Target, the SoxS protein from Paracoccus: MRRRLVLGGMVALAGMRPALAAPRLRLMMVRRPGCVFCAQWDREIGPVYASRPEGRMAPLFMVDVEGPYPDGLALDRRPWLTPSFILLRDGQEVARFEGYPGAAKFFEVLRIMLDEARRSA

Starting nanobody (VHH), numbered sequentially along the chain: DVQLVESGGGLVQPGGSLRLSCAASGFTDSIDFMSWFRQAPGKEREFIGAIHWSSGNTYYAVSEKGRFTISRDNSKNTLYLQMNSLRPEDTAVYYCAANELMLTLKSKPPIEYWGQGTLVTVSS

Modelled complex:
């Protein structure tokens, strides 16, 4: 039922590696202005995310649900709600988690998603 | 095993209101969200909104215009959808859903439970 959303073109390799490579895993947080649960996430997770092992494995970036989305993403579908957290490996969706269930549960779910990324690598 | 039974659908005139119910049984400790979807003739199933069961926090589809309100009665394991200012384009089969988490994995689809649906017809 779900369709993958392919947002970019083919990357040409010219025999020279770029000095700046995007992290292999990234966590995309989809949000919008006025999102109460996004604000809750900002207070509870935002200050500590980058220092956590999960956050170091999957650096976070934010996208407005209305776009624009970065080029080169392969998403299974548009997010239904905000916040949504989409784990990407080289721009390809591996897992997603929609909603915010609180600080303790958030990292538990993220570890499940990271384990999925390892299994499908 | 989780079972979901929707009720409250029917024929209603434009501008009217309708309250749908979804009675849940067989809940496990792992059910975290209940949701409403709808499917109009010839269209794909459309997300309306969800409630995080333990907290009561509600989430509405990005496209929601504020005419619908989701609530629950935890003591009866019942989810509600209050629909106001109904229009002909709201005609659809309305579905209740329950999920352990709103978590989708490539190796394993989420555990999703669906009701059979209740038809809402908005017509004069």
């Amino acid at each position: 039922m779900r369709r993958r959303l392919v947002l970019g073109g083919m990357v040409a390799l010219a025999g020279m590696r770029p000095a700046l490579a995007a992290p292999r895993l990234r966590l995309m947080m989809v949000r919008r202005p006025g999102c109460v649960f996004c604000a809750q996430w900002d207070r509870e997770i935002g200050p500590v995310y980058a220092s956590r092992p999960e956050g170091r494995m999957a650096p976070l970036f934010m996208v407005d649900v209305e776009g624009p989305y970065p080029d080169g993403l392969a998403l299974d579908r548009r997010p239904w709600l905000t916040p949504s957290f989409i784990l990407l490996r080289d721009g390809q969706e591996v897992a997603r988690f929609e909603g915010y269930p609180g600080a303790a549960k958030f990292f538990e779910v993220l570890r499940i998603m990271l384990d999925e990324a390892r299994r499908s690598a | 095993d989780v079972q979901l039974v929707e009720s409250g659908g029917g024929l209603v005139q434009p501008g009217g209101s309708l309250r749908l119910s979804c009675a849940a049984s067989g809940f496990t400790d792992s059910i975290d969200f209940m949701s409403w979807f709808r499917q109009a003739p010839g269209k794909e199933r459309e997300f309306i909104g969800a409630i995080h069961w333990s907290s009561g926090n509600t989430y509405y589809a990005v496209s929601e215009k504020g005419r619908f309100t989701i609530s629950r009665d935890n003591s009866k394991n019942t989810l509600y959808l209050q629909m106001n200012s109904l229009r002909p384009e709201d005609t659809a089969v309305y579905y209740c859903a329950a999920n352990e988490l709103m978590l989708t994995l490539k190796s394993k689809p989420p555990i999703e439970y669906w009701g059979q649906g209740t038809l809402v017809t908005v017509s004069s």

All structures and binding outcomes here are computed predictions, untested by experiment.

## Step 1: N57D

N57D, in the binder's CDR2, was predicted to diminish binding. Aspartate rested against target F37 just as asparagine had, but nearby binder Y59 lost its contact with target G99 and its hydrogen bond to the backbone of target Y100. The added charge may have unsettled this neighbour.

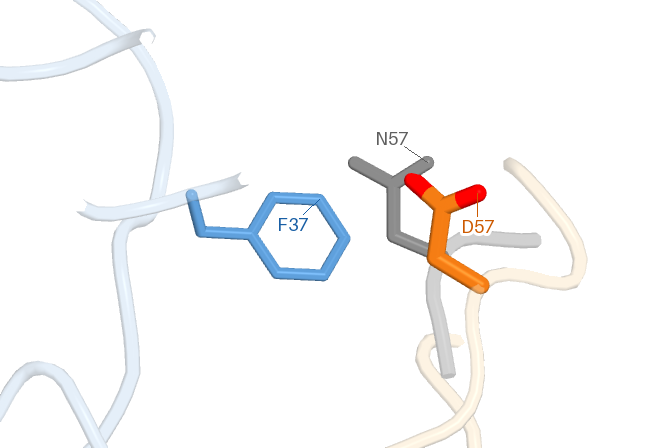
N57D beside target F37, with the old side chain in gray, the new one in orange and target residues in blue. Each close-up shows one of several predicted models, with close polar atoms joined by dashes; the description keeps to bonds found in a majority of the models.

## Step 2: K106E

Predicted binding was reduced by K106E in CDR3. Lysine had formed a salt bridge with target D76 and lain against target V94. Glutamate kept only a backbone hydrogen bond to target E116, whose negative charge now sat close to its own. Binder Y59 and V62 also lost hydrogen bonds. Trading attraction for repulsion in an acidic region was the likely cause.

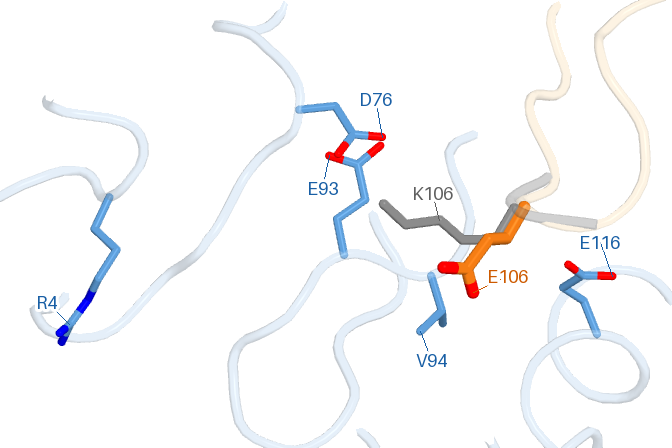
K106E with target D76, E93, V94 and E116.

## Step 3: L103Y

The CDR3 substitution L103Y was predicted to boost binding, and this variant became the parent. Leucine had touched target F97, V109 and M113; tyrosine kept the first two and reached I112 in place of M113. A broad aromatic ring plausibly suited this hydrophobic patch between strand and helix.

The surrounding contacts shifted too. Binder M102 traded packing against target E98 for P101, binder L101 left target F97, and binder K106 lost its backbone hydrogen bond to target E116.

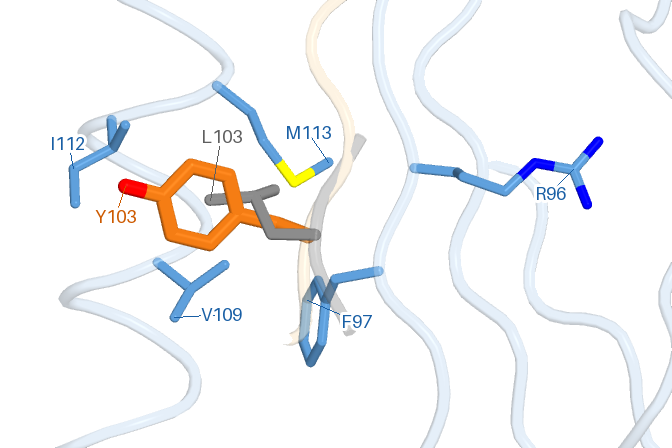
L103Y with target F97, V109, I112 and M113.

## Step 4: S107F

With S107F in CDR3, predicted binding was reduced. The serine had hydrogen-bonded to target E116, whereas phenylalanine leaned on target S120. The new contact apparently did not repay the loss of a polar partner for the glutamate.

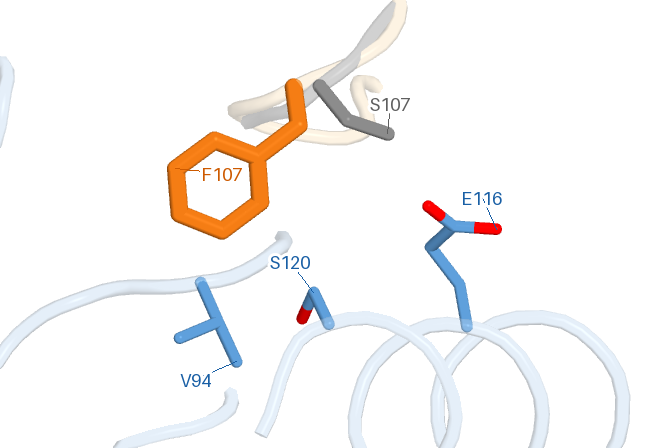
S107F with target V94, E116 and S120.

## Step 5: Y59I

Y59I, in CDR2, was predicted to diminish binding greatly. In the parent, tyrosine lay against target F37, L81 and G99 and hydrogen-bonded to the backbone of target Y100. The variant could not be placed reliably on the target, so its contacts were unknown. Isoleucine lacks both the ring and the hydroxyl, and either loss could have mattered.

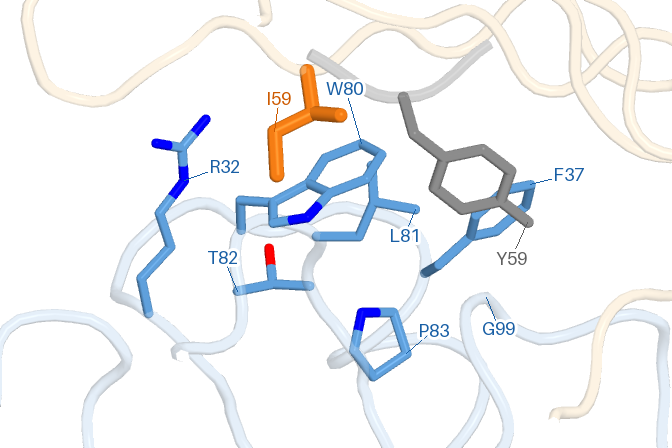
Y59I with target F37, W80, L81 and G99.

## Step 6: Y59L

Predicted binding was sharply reduced by Y59L, and again no dependable model of the complex emerged. Leucine branches differently from isoleucine yet fared similarly, suggesting that hydrophobicity alone could not replace tyrosine's shape, reach and hydrogen bond.

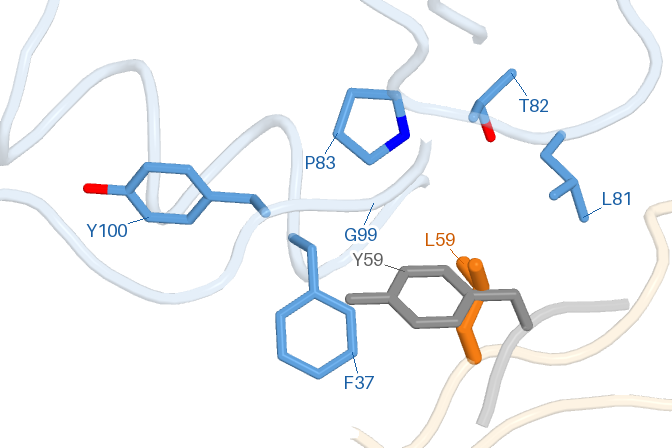
Y59L with target F37, L81, G99 and Y100.

## Step 7: T104E/S107Y

Together, the CDR3 substitutions T104E/S107Y were predicted to diminish binding severely. Binder E104 kept threonine's backbone hydrogen bond with target R96, packed against that residue and gained a salt bridge to target R77, but it also approached the acidic target residues E93 and E98. Binder Y107 exchanged the hydrogen bond to target E116 for contact with S120, as phenylalanine had in step 4. Repulsion and the lost bond may have outweighed the salt bridge, although their shares could not be separated.

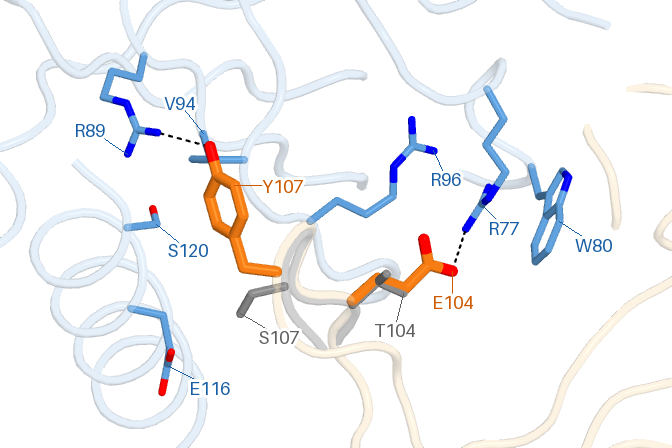
T104E/S107Y with target R77, R96, E116 and S120.

## Step 8: Y103L/T104S

Y103L/T104S left predicted binding reduced. The restored leucine touched target M113 instead of I112, and binder M102 shifted from target P101 back to W80 and E98. Serine at 104 preserved the backbone hydrogen bond with target R96. Undoing step 3 was the simplest explanation, though losing threonine's methyl group could have contributed.

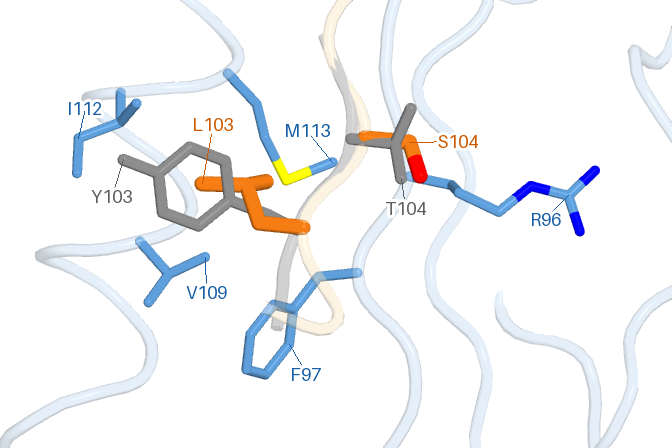
Y103L/T104S with target R96, F97, V109, I112 and M113.

## Step 9: Y59R/Y103F

A large reduction in predicted binding followed Y59R/Y103F. Both tyrosines had packed against largely hydrophobic target surfaces, and the variant's position was too uncertain to assign new contacts. Steps 5 and 6 made the loss of Y59 the main suspect, so phenylalanine at 103 could not be judged on its own.

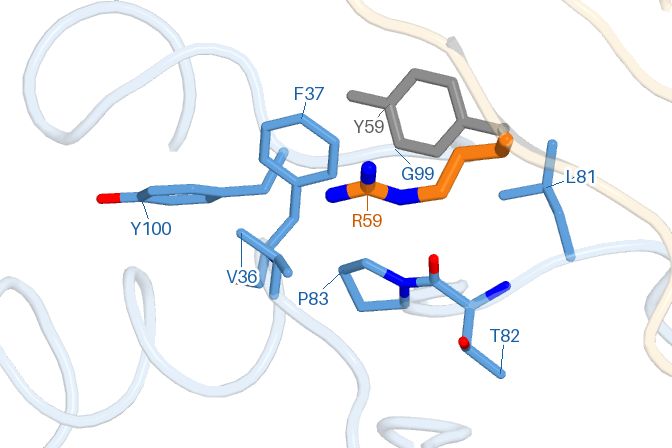
Y59R with target F37, L81, G99 and Y100, the variant superimposed on the parent's pose.

## Step 10: T58M

Predicted binding was essentially unchanged by T58M in CDR2, and the parent was retained. Threonine and methionine each only grazed target F37. Although flanked by two interface residues, this side chain seemed to have little to engage.

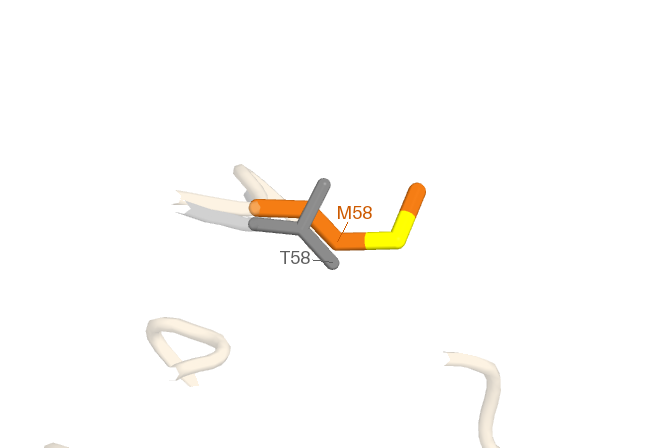
T58M, with no target residue near enough to show.

## Step 11: M102W

M102W, in CDR3, improved predicted binding and was carried forward alongside L103Y. Methionine had contacted target F97 and P101, with a backbone hydrogen bond to target E98. Tryptophan lost that bond but spread across target F97, G99, Y100 and P101. Its large, flat ring probably covered this loop more fully than a slender methionine could.

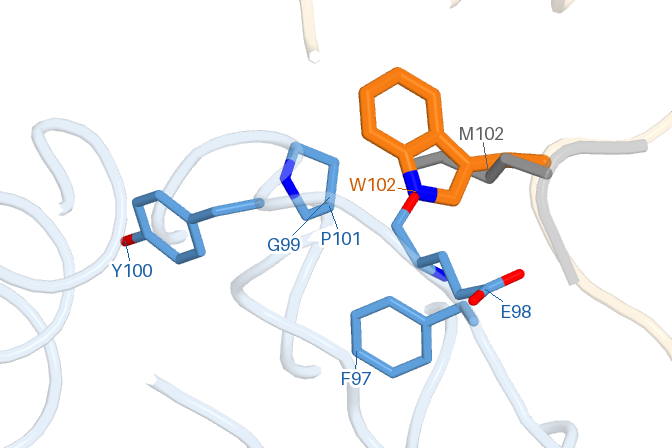
M102W with target F97, E98, G99, Y100 and P101.

## Step 12: T58A

T58A made no appreciable difference to predicted binding and was not kept. Alanine, like threonine, scarcely reached target F37. Shrinking this side chain mattered as little as lengthening it had, consistent with a peripheral role.

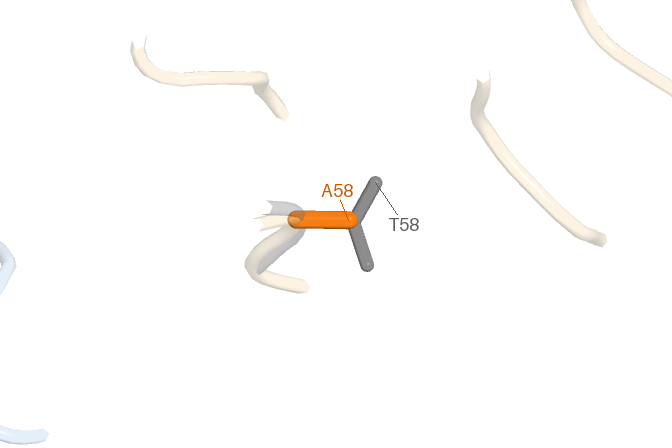
T58A, with no target residue within drawing range.

## Step 13: W102L/Y103R

The pair W102L/Y103R was predicted to diminish binding greatly. Leucine at 102 touched only target V109, giving up tryptophan's contacts with F97 and the adjoining loop. Arginine at 103 made no lasting contact where tyrosine had met target F97, V109 and I112. A smaller side chain and a charged one were probably poor matches for this hydrophobic surface, but neither was tested alone.

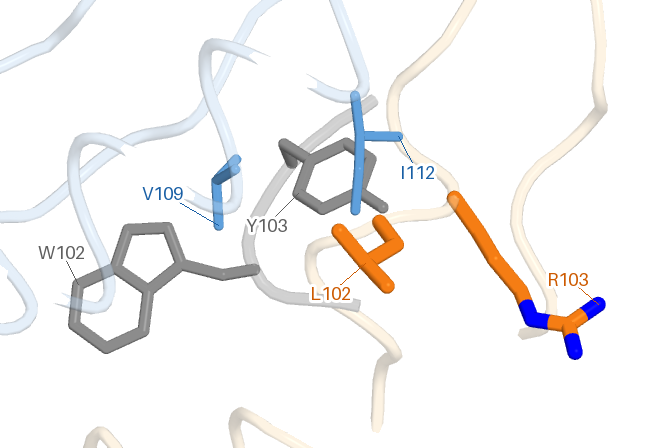
W102L/Y103R with target V109 and I112, the parent superimposed on the variant's pose.

## Step 14: F33M/L101T

Predicted binding was improved by F33M/L101T, and both substitutions passed into the parent. In CDR1, F33 had only brushed target L81 and E98, and methionine brushed E98 alone. At CDR3 position 101, neither leucine nor threonine held a steady target contact. The contacts did not explain the gain, and neither substitution could be credited separately.

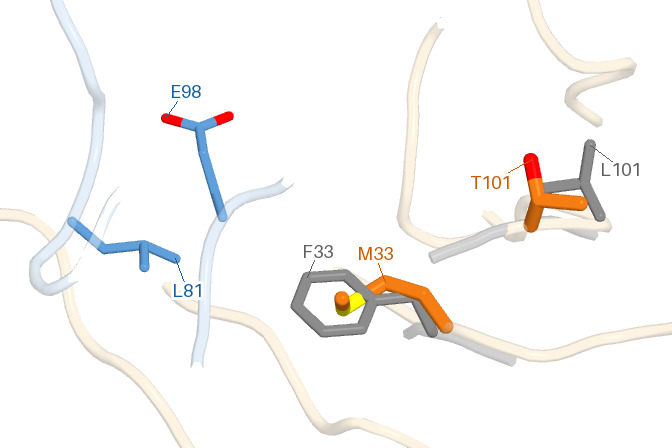
F33M/L101T with target L81 and E98.

## Step 15: T58Q

With T58Q, predicted binding stayed about the same, so the parent kept threonine. Glutamine made the same marginal contact with target F37 as the other residues tried there, suggesting that a longer polar side chain had nothing to add.

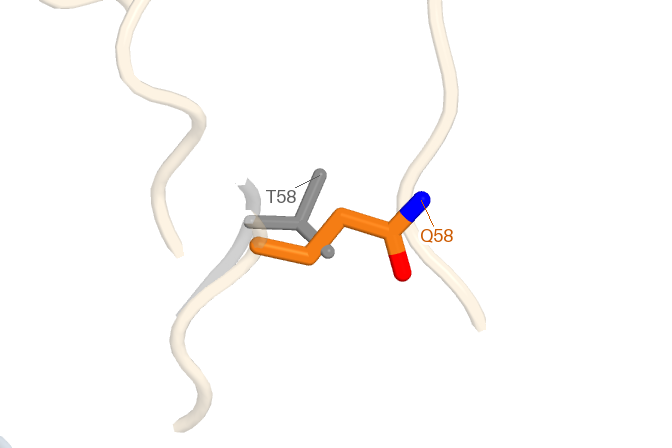
T58Q, with no target residue close enough to appear.

## The resulting design and what SoxS favors

The best design carried F33M/L101T/M102W/L103Y. Its interface was modelled with confidence, and its predicted binding was greatly improved over the start.

Final sequence: DVQLVESGGGLVQPGGSLRLSCAASGFTDSIDMMSWFRQAPGKEREFIGAIHWSSGNTYYAVSEKGRFTISRDNSKNTLYLQMNSLRPEDTAVYYCAANETWYTLKSKPPIEYWGQGTLVTVSS

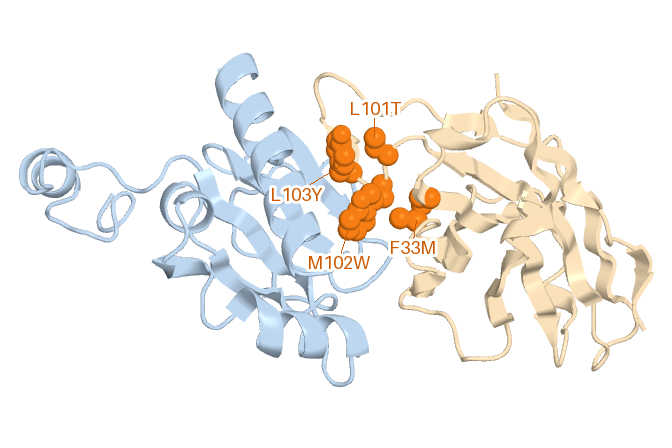
The whole final complex, with SoxS in pale blue, the nanobody in pale orange and side chains that differ from the start as orange spheres.

The predictions favored aromatic side chains at three binder positions. Y59 joined packing against target F37, L81 and G99 to a hydrogen bond with the Y100 backbone. W102 covered target F97 and the G99 to P101 loop, also reaching V109 in the final model, while Y103 occupied the target patch of F97, V109 and I112.

Further along CDR3, the predictions favored polar partners for the target's acidic residues: a positive K106 for D76 and a small, hydrogen-bonding S107 for E116. Binder T104 paired through its backbone with target R96. Other contacts were present but never varied: binder L105 lay against target I112, M113 and E116, and binder framework residues F37, F47 and V62 gathered around target W80. Binder position 58 tolerated every replacement tried, and M33 with T101 was favored as a pair for reasons that remained unclear.

The models argued against aliphatic replacements for binder Y59, removing both rings at 102 and 103, a negative charge at 106 and a bulky ring at 107. Glutamate at 104 was also suspect, though it was tried only in combination.